# A three-helix minibinder against the flagellar chaperone FliS

The target, the flagellar export chaperone FliS from Phycisphaerae: MLPNATTYRTTDVTTASPSQRRLMLLEGALTAAKSLRSAHAGRDFEAIAEHGSHCRSILIALMTELDASSDRRLADQLSSLHAWLWQQVASASAAEDLDDPITILTQQRDAWREAVELLRGATAGDSGPAGPVDVAG

The starting 67-residue minibinder: ESAVARFFRKLLNQFESALERGDPARVFQIAIIIVEFFAEVEAQGLADDEVREIYDEFLSLWEEYQQ

Modelled complex:
């Protein structure tokens, strides 16, 4: 970590709980992927390079986070999704090439957001049955 | 059953559904969520016997899928 004036801008990511940090990474990757799709649709090649590079960097961070939080064999097996997403982002040549990556990242972000909310409630002392009944039962 | 265990069971059900549909990207998505969630649950001391049983069931299904 090289904290200077930028420490205040990046502390949310680096000082957040591990689960909050992962949510921030997923939201960032999703936002970058959507911006990349828009850049392809508009044939804005400078934006394509910028958002593509940003999205790929976050995907690498997600793979690094997975490696640190799971056993090595399992992490290797599971990192193939993020590697596949990285390759899709790198090889995209049209806006529609990002539809599947965006769907995958959206599903990941939504599931992890629910996980973070649950953990926050569980660690703050059970605040009662406030959970939705969204699960088909 | 704890709220943590209920969420794990929801994830496991989604994992099994993705396996049945043959949707590899969804299978890997949910597996990553299960693994990352368990790591955090364990780090916070919330992994009781029920949670560990659900996680062990996931690991068994994952091993079958990898074969």
């Amino acid at each position: 970590m090289l904290p200077n004036a930028t420490t205040y801008r990046t502390t949310d990511v680096t000082t957040a709980s591990p689960s909050q940090r992962r949510l921030m990474l997923l939201e960032g990757a999703l936002t970058a992927a959507k911006s990349l799709r828009s850049a392809h649709a508009g044939r804005d090649f400078e934006a394509i390079a910028e958002h593509g590079s940003h999205c790929r960097s976050i995907l690498i961070a997600l793979m690094t986070e997975l490696d640190a939080s799971s056993d090595r064999r399992l992490a290797d097996q599971l990192s193939s999704l993020h590697a596949w997403l990285w390759q899709q982002v790198a090889s995209a040549s049209a806006a529609e090439d990002l539809d599947d990556p965006i769907t995958i990242l959206t599903q990941q972000r939504d599931a992890w957001r629910e996980a973070v909310e649950l953990l926050r409630g569980a660690t703050a002392g059970d605040s009662g049955p406030a959970g939705p009944v969204d699960v088909a039962g | 059953e704890s709220a943590v265990a209920r969420f794990f069971r929801k994830l496991l059900n989604q994992f099994e559904s993705a396996l049945e549909r043959g949707d590899p990207a969804r299978v890997f998505q949910i597996a990553i969520i299960i693994v990352e969630f368990f790591a955090e649950v364990e780090a916070q001391g919330l992994a009781d016997d029920e949670v560990r049983e659900i996680y062990d069931e996931f690991l068994s299904l994952w091993e079958e899928y990898q074969q």

The site was a mostly helical surface of FliS with hydrophobic patches around Leu74, Leu78 and Leu81 and around Ala115, Leu118 and Leu119, along with polar residues such as Arg22 and Gln108. The binder's second helix touched both patches, its first lay by target Leu118, and its third by target Gln77. Every structure and binding outcome described here was computed rather than measured.

## The central helix and its flanks

The mutant K10G/F28G was predicted to bind worse than the starting design. Binder Lys10 had formed a salt bridge with target Glu114, and binder Phe28 had rested against target Leu78 and Leu81. The glycines lost the bridge and only grazed the leucines. Either loss could have mattered, as could glycine's tendency to destabilize helices.

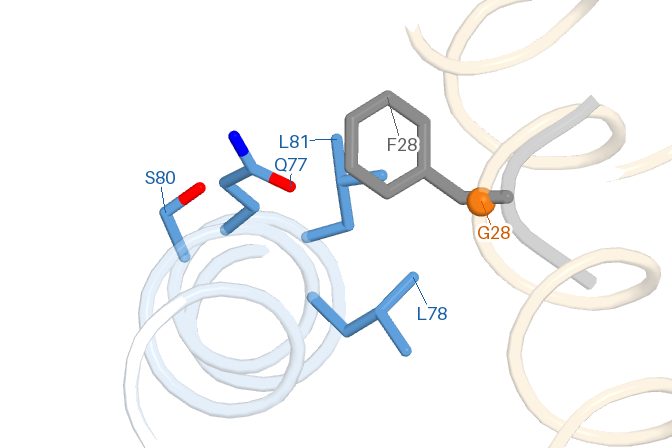
F28G, with the old side chain in gray, the new in orange, and target Gln77, Leu78, Ser80 and Leu81 in blue. Only one of the repeated predictions is pictured each time, with dashes for its possible hydrogen bonds; the text follows the consensus of the predictions, so the two can differ.

I33N/Q66M was predicted to bind better and became the best design so far. Binder Ile33 had lain against target Gln108, Ala111 and Trp112, whereas asparagine hydrogen-bonded to target Arg22 and the backbone of Gln108. On the third helix, Met66 touched target Gln77 as glutamine had. Supplying polar partners at position 33 seemed the likelier benefit, though this mutant could not separate the changes.

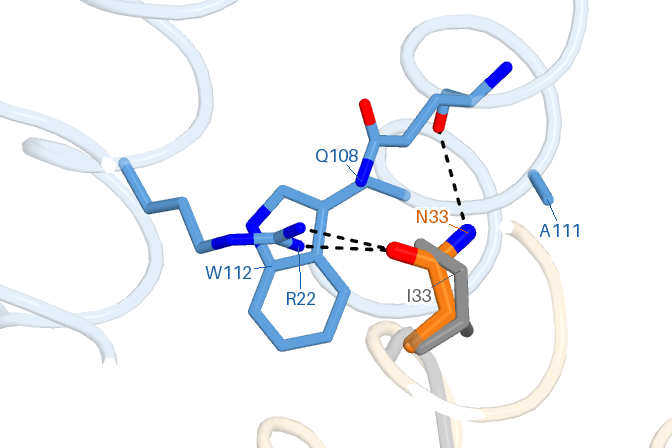
I33N among target Arg22, Gln108, Ala111 and Trp112.

Adding V27I to that design left predicted binding about the same, and it was not kept. Neither valine nor isoleucine made lasting contact with FliS, so the extra methyl group presumably had little to offer.

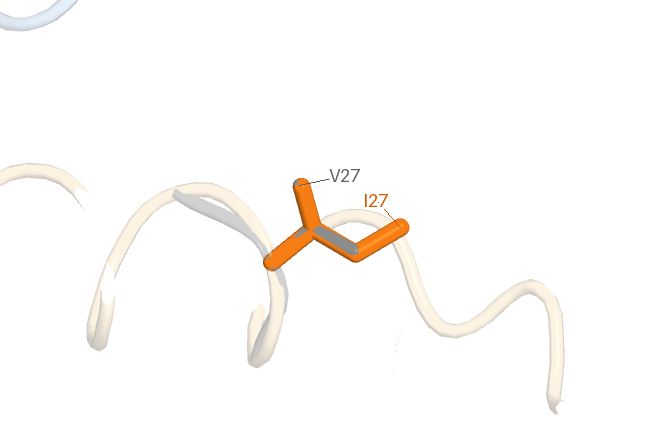
V27I, with no target residue near enough to draw.

## Around target Arg22

With E36A, the design was predicted to bind worse. Binder Glu36 had made a salt bridge to target Arg22 and a hydrogen bond to Ser69, while leaning on Leu66 and Trp112. Alanine still touched Arg22 and Trp112 but gave up the rest. Glutamate's interactions apparently outweighed any repulsion from nearby target Glu65.

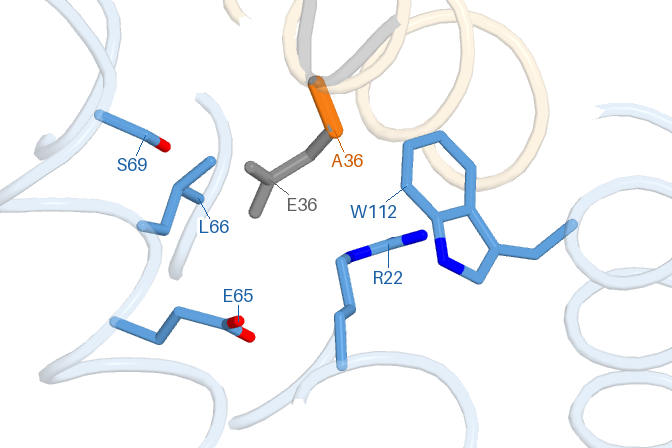
E36A with target Arg22, Glu65, Leu66, Ser69 and Trp112.

R6Q/E36Q was predicted to bind worse too. Binder position 6 had no stable target contact before or after. Binder Gln36 preserved the packing against target Arg22, Leu66 and Trp112, but offered the arginine a hydrogen bond in place of a salt bridge. Together with the alanine result, this suggested that the negative charge mattered, although R6Q may have contributed.

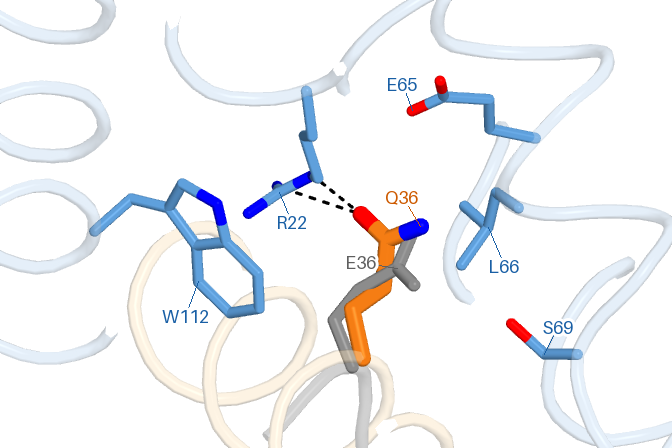
E36Q beside target Arg22, Glu65, Leu66, Ser69 and Trp112.

## Facing target Ile104, Gln107 and Gln108

The pair A3Y/A25E was predicted to bind worse than the best design so far. Binder position 3 still only brushed target Leu118, and position 25 still met target Ile104, so the direct contacts explained little. Elsewhere, binder Asn33 lost its hydrogen bond to the backbone of target Gln108, perhaps reflecting a shift in how the helix sat.

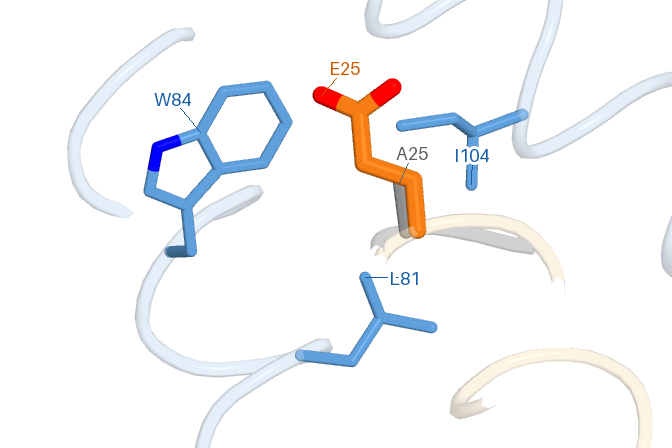
A25E near target Leu81, Trp84 and Ile104.

Q29A was predicted to bind better, and it joined I33N/Q66M in the best design so far. Binder Gln29 had touched target Gln107 and Gln108, hydrogen-bonding to the former. Alanine gave up that bond but stayed against Gln108 and bonded to it through its own backbone. Binder Arg26 also reached target Gln107, and binder Phe28 reached target Ser80. The shorter side chain probably let the helix settle more snugly.

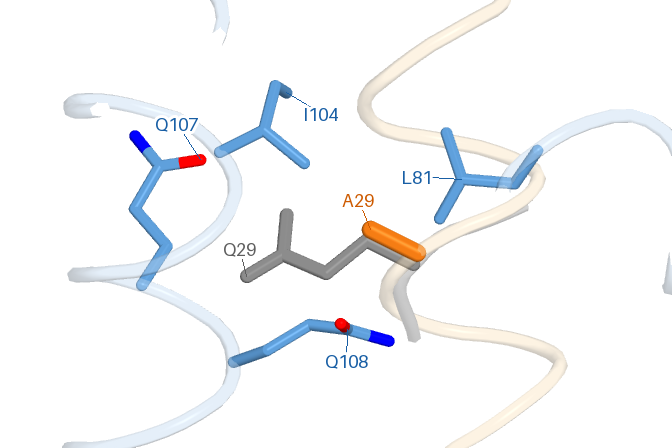
Q29A facing target Leu81, Ile104, Gln107 and Gln108.

On this new background, A25S/M66L was predicted to bind about equally well and was set aside. Binder Ser25 kept alanine's contacts with target Trp84 and Ile104, and binder Leu66 stayed on target Gln77. Target Leu74 exchanged binder Trp62 for binder Leu59 as a packing partner, with no evident net benefit.

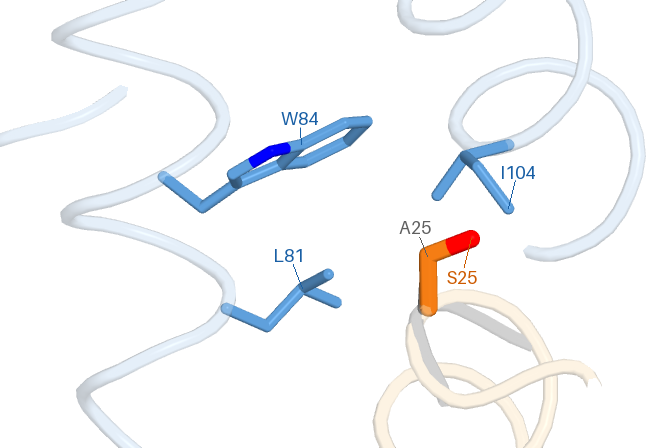
A25S next to target Leu81, Trp84 and Ile104.

V4L/R26F made no appreciable difference to predicted binding. Where binder Arg26 had met target Gln107, phenylalanine also covered Thr103 and Ile104. Binder Leu4, like valine, hardly reached target Leu118. The wider contact may have been offset as binder Phe37 lost target Leu118 and binder Trp62 lost target Leu74. Neither change was kept.

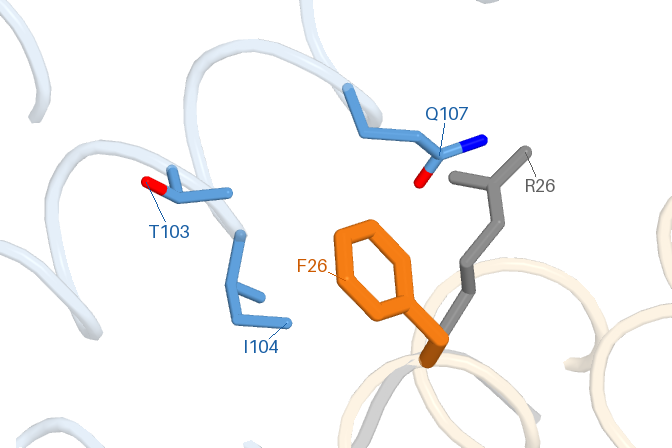
R26F against target Thr103, Ile104 and Gln107.

The A29R mutant was predicted to bind worse. Arginine reached target Ile104 and hydrogen-bonded to Gln107, but the backbone bond to target Gln108 disappeared. Binder Ala25 also parted from target Trp84, and binder Arg26 from target Gln107. A long side chain seemed to gain contacts at its neighbors' expense.

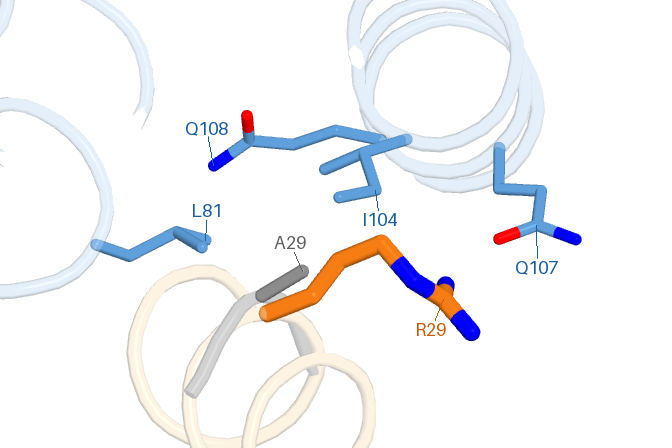
A29R with target Leu81, Ile104, Gln107 and Gln108.

## Along the second helix

For R26Y/E40Q, predicted binding was essentially unchanged, and the best design so far stood. Binder Tyr26 spread over target Thr103, Ile104 and Gln107, as phenylalanine had. Binder Gln40 retained glutamate's contacts with target Ser19 and Leu119 and added Trp112. Unlike binder Glu36, Glu40 had no salt bridge to lose, which may explain why its charge seemed dispensable.

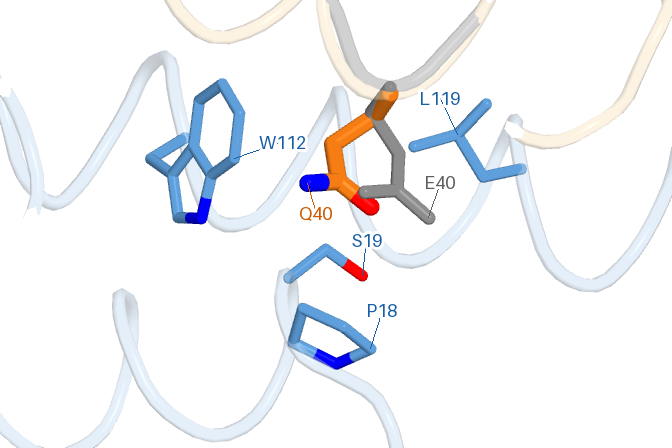
E40Q near target Pro18, Ser19, Trp112 and Leu119.

R26S was predicted to bind about as well as the best design so far and was not adopted. Serine only skimmed target Ile104 and Gln107, giving up arginine's firmer contact with the latter. With small, aromatic and charged residues all tolerated, binder position 26 appeared to contribute little.

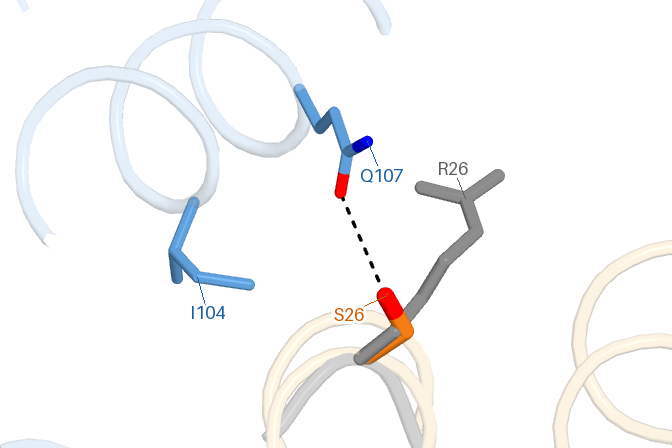
R26S beside target Ile104 and Gln107.

A25E/F37L came out roughly level in predicted binding and was also left behind. Binder Glu25 added target Leu81 to the contacts with Trp84 and Ile104. Binder Leu37 kept phenylalanine's hold on target Trp112, Ala115 and Leu119 but lost Leu118, which binder Val4 now covered. Glutamate was thus tolerable at position 25 in this setting, a caution against blaming it alone for the A3Y/A25E result.

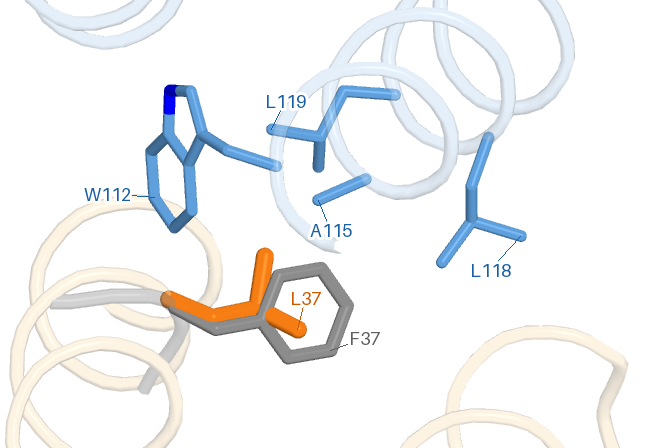
F37L among target Trp112, Ala115, Leu118 and Leu119.

A29I gave a design predicted to bind worse. Isoleucine touched target Ile104, Gln107 and Gln108 but lacked alanine's backbone hydrogen bond. Binder Ala25, Arg26 and Phe28 lost contact with target Trp84, Gln107 and Ser80, respectively. Alanine had now outperformed polar, charged and hydrophobic alternatives, pointing to size as the likely constraint.

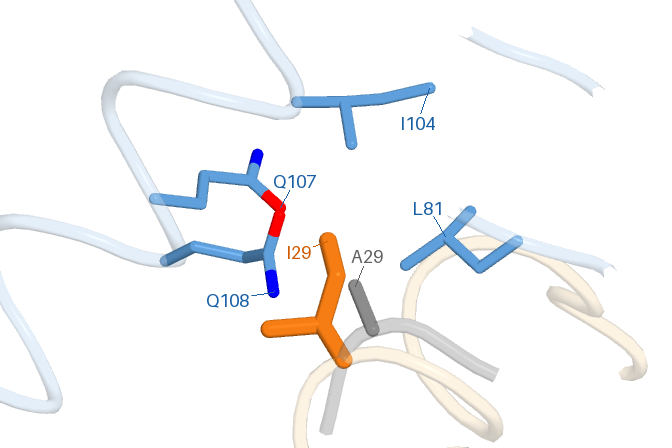
A29I opposite target Leu81, Ile104, Gln107 and Gln108.

## The outer helices and the leucine patches

With A3N/M66Q, predicted binding stayed about the same, and neither change was carried forward. Binder Asn3 remained at the fringe of target Leu118, while the restored Gln66 met target Gln77 as methionine had. This supported the inference that I33N had supplied the earlier gain from I33N/Q66M.

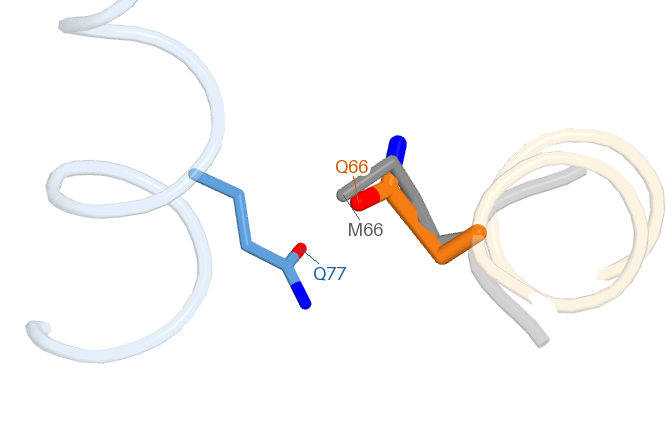
M66Q alongside target Gln77.

F7S/L46M was predicted to bind far worse. On the binder's first helix, Phe7 had covered target Glu114, Ala115 and Leu118, of which serine retained only Leu118. In a binder loop, Met46 traded leucine's glancing contacts with target Leu119 and Ala122 for Thr123. Binder Ala29 also lost its backbone bond to target Gln108. Removing an aromatic anchor plausibly unsettled the wider interface, but F7S was never tested alone.

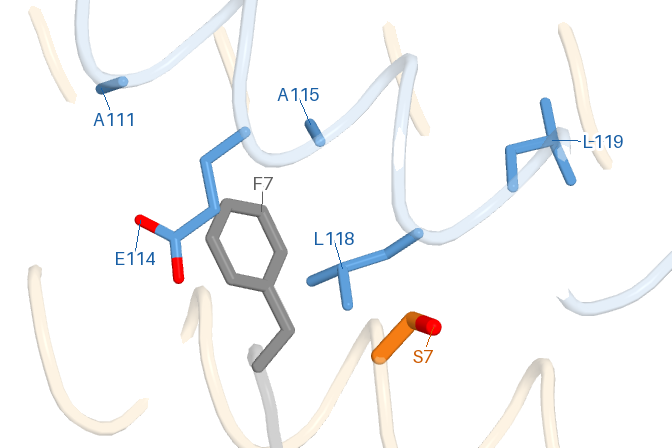
F7S with target Ala111, Glu114, Ala115, Leu118 and Leu119.

I32V had little effect on predicted binding and was not retained. Like isoleucine, valine on the second helix nestled against target Leu66, Leu78 and Leu81, and it also touched His82. A slightly smaller branched side chain apparently served this hydrophobic patch equally well.

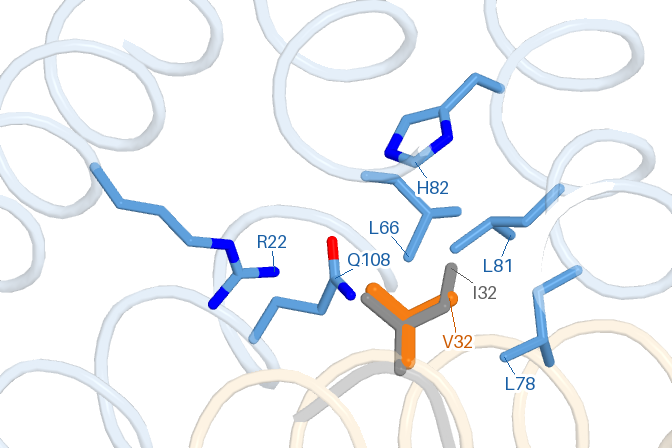
I32V amid target Arg22, Leu66, Leu78, Leu81, His82 and Gln108.

A3V was predicted to bind much like the best design so far, which stayed in place. Valine made fuller contact with target Leu118 than alanine had, but extra packing at this end of the first helix brought no clear advantage.

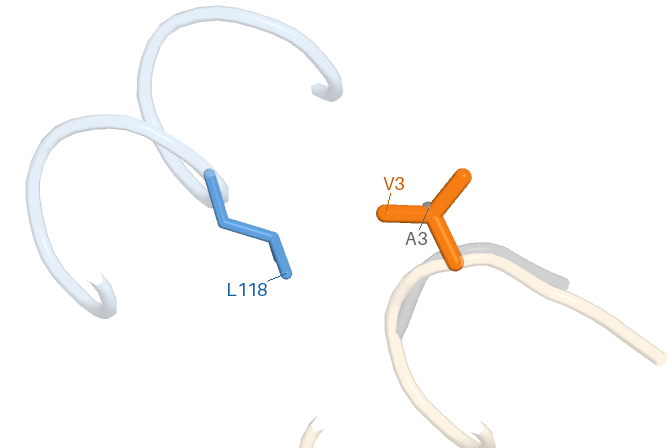
A3V next to target Leu118.

## What FliS wants from a binder

The best design overall carried Q29A/I33N/Q66M and was predicted to bind far better than the start, with a confidently modelled interface.

Its sequence: ESAVARFFRKLLNQFESALERGDPARVFAIAINIVEFFAEVEAQGLADDEVREIYDEFLSLWEEYMQ

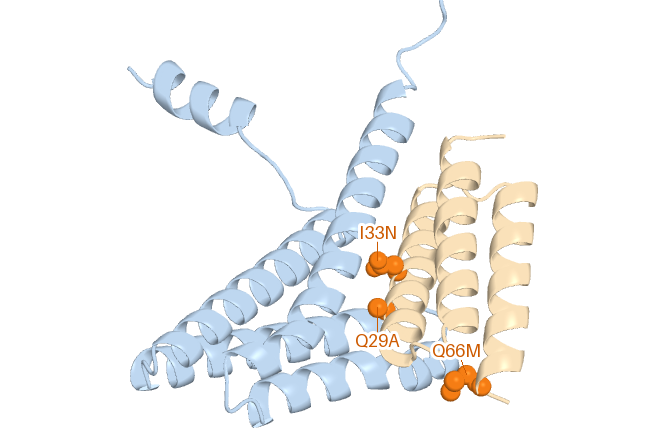
The final complex, with FliS in pale blue, the binder in pale orange and the side chains that differ from the start as orange spheres.

The predictions favored a closely seated second helix with well-placed polar groups. That meant a small alanine at binder position 29 against target Gln108, a negatively charged glutamate at 36 for target Arg22, and probably an asparagine at 33 to hydrogen-bond with both.

Around that center, they favored hydrophobic cover for the target's leucines, supplied by binder Phe7, Phe28, Ile32 and Phe37, with valine tolerated at 32 and leucine at 37. Binder Trp62 and the salt bridges from binder Lys10 and Glu63 to target Glu114 and Arg73 remained in the interface, though none was tested individually. Extra contact at binder positions 3, 26 and 40 brought no predicted gain.

The predictions argued against bulk at binder position 29, against removing the charge at 36 and, on the evidence of paired changes, against replacing the rings at 7 or 28 with very small residues.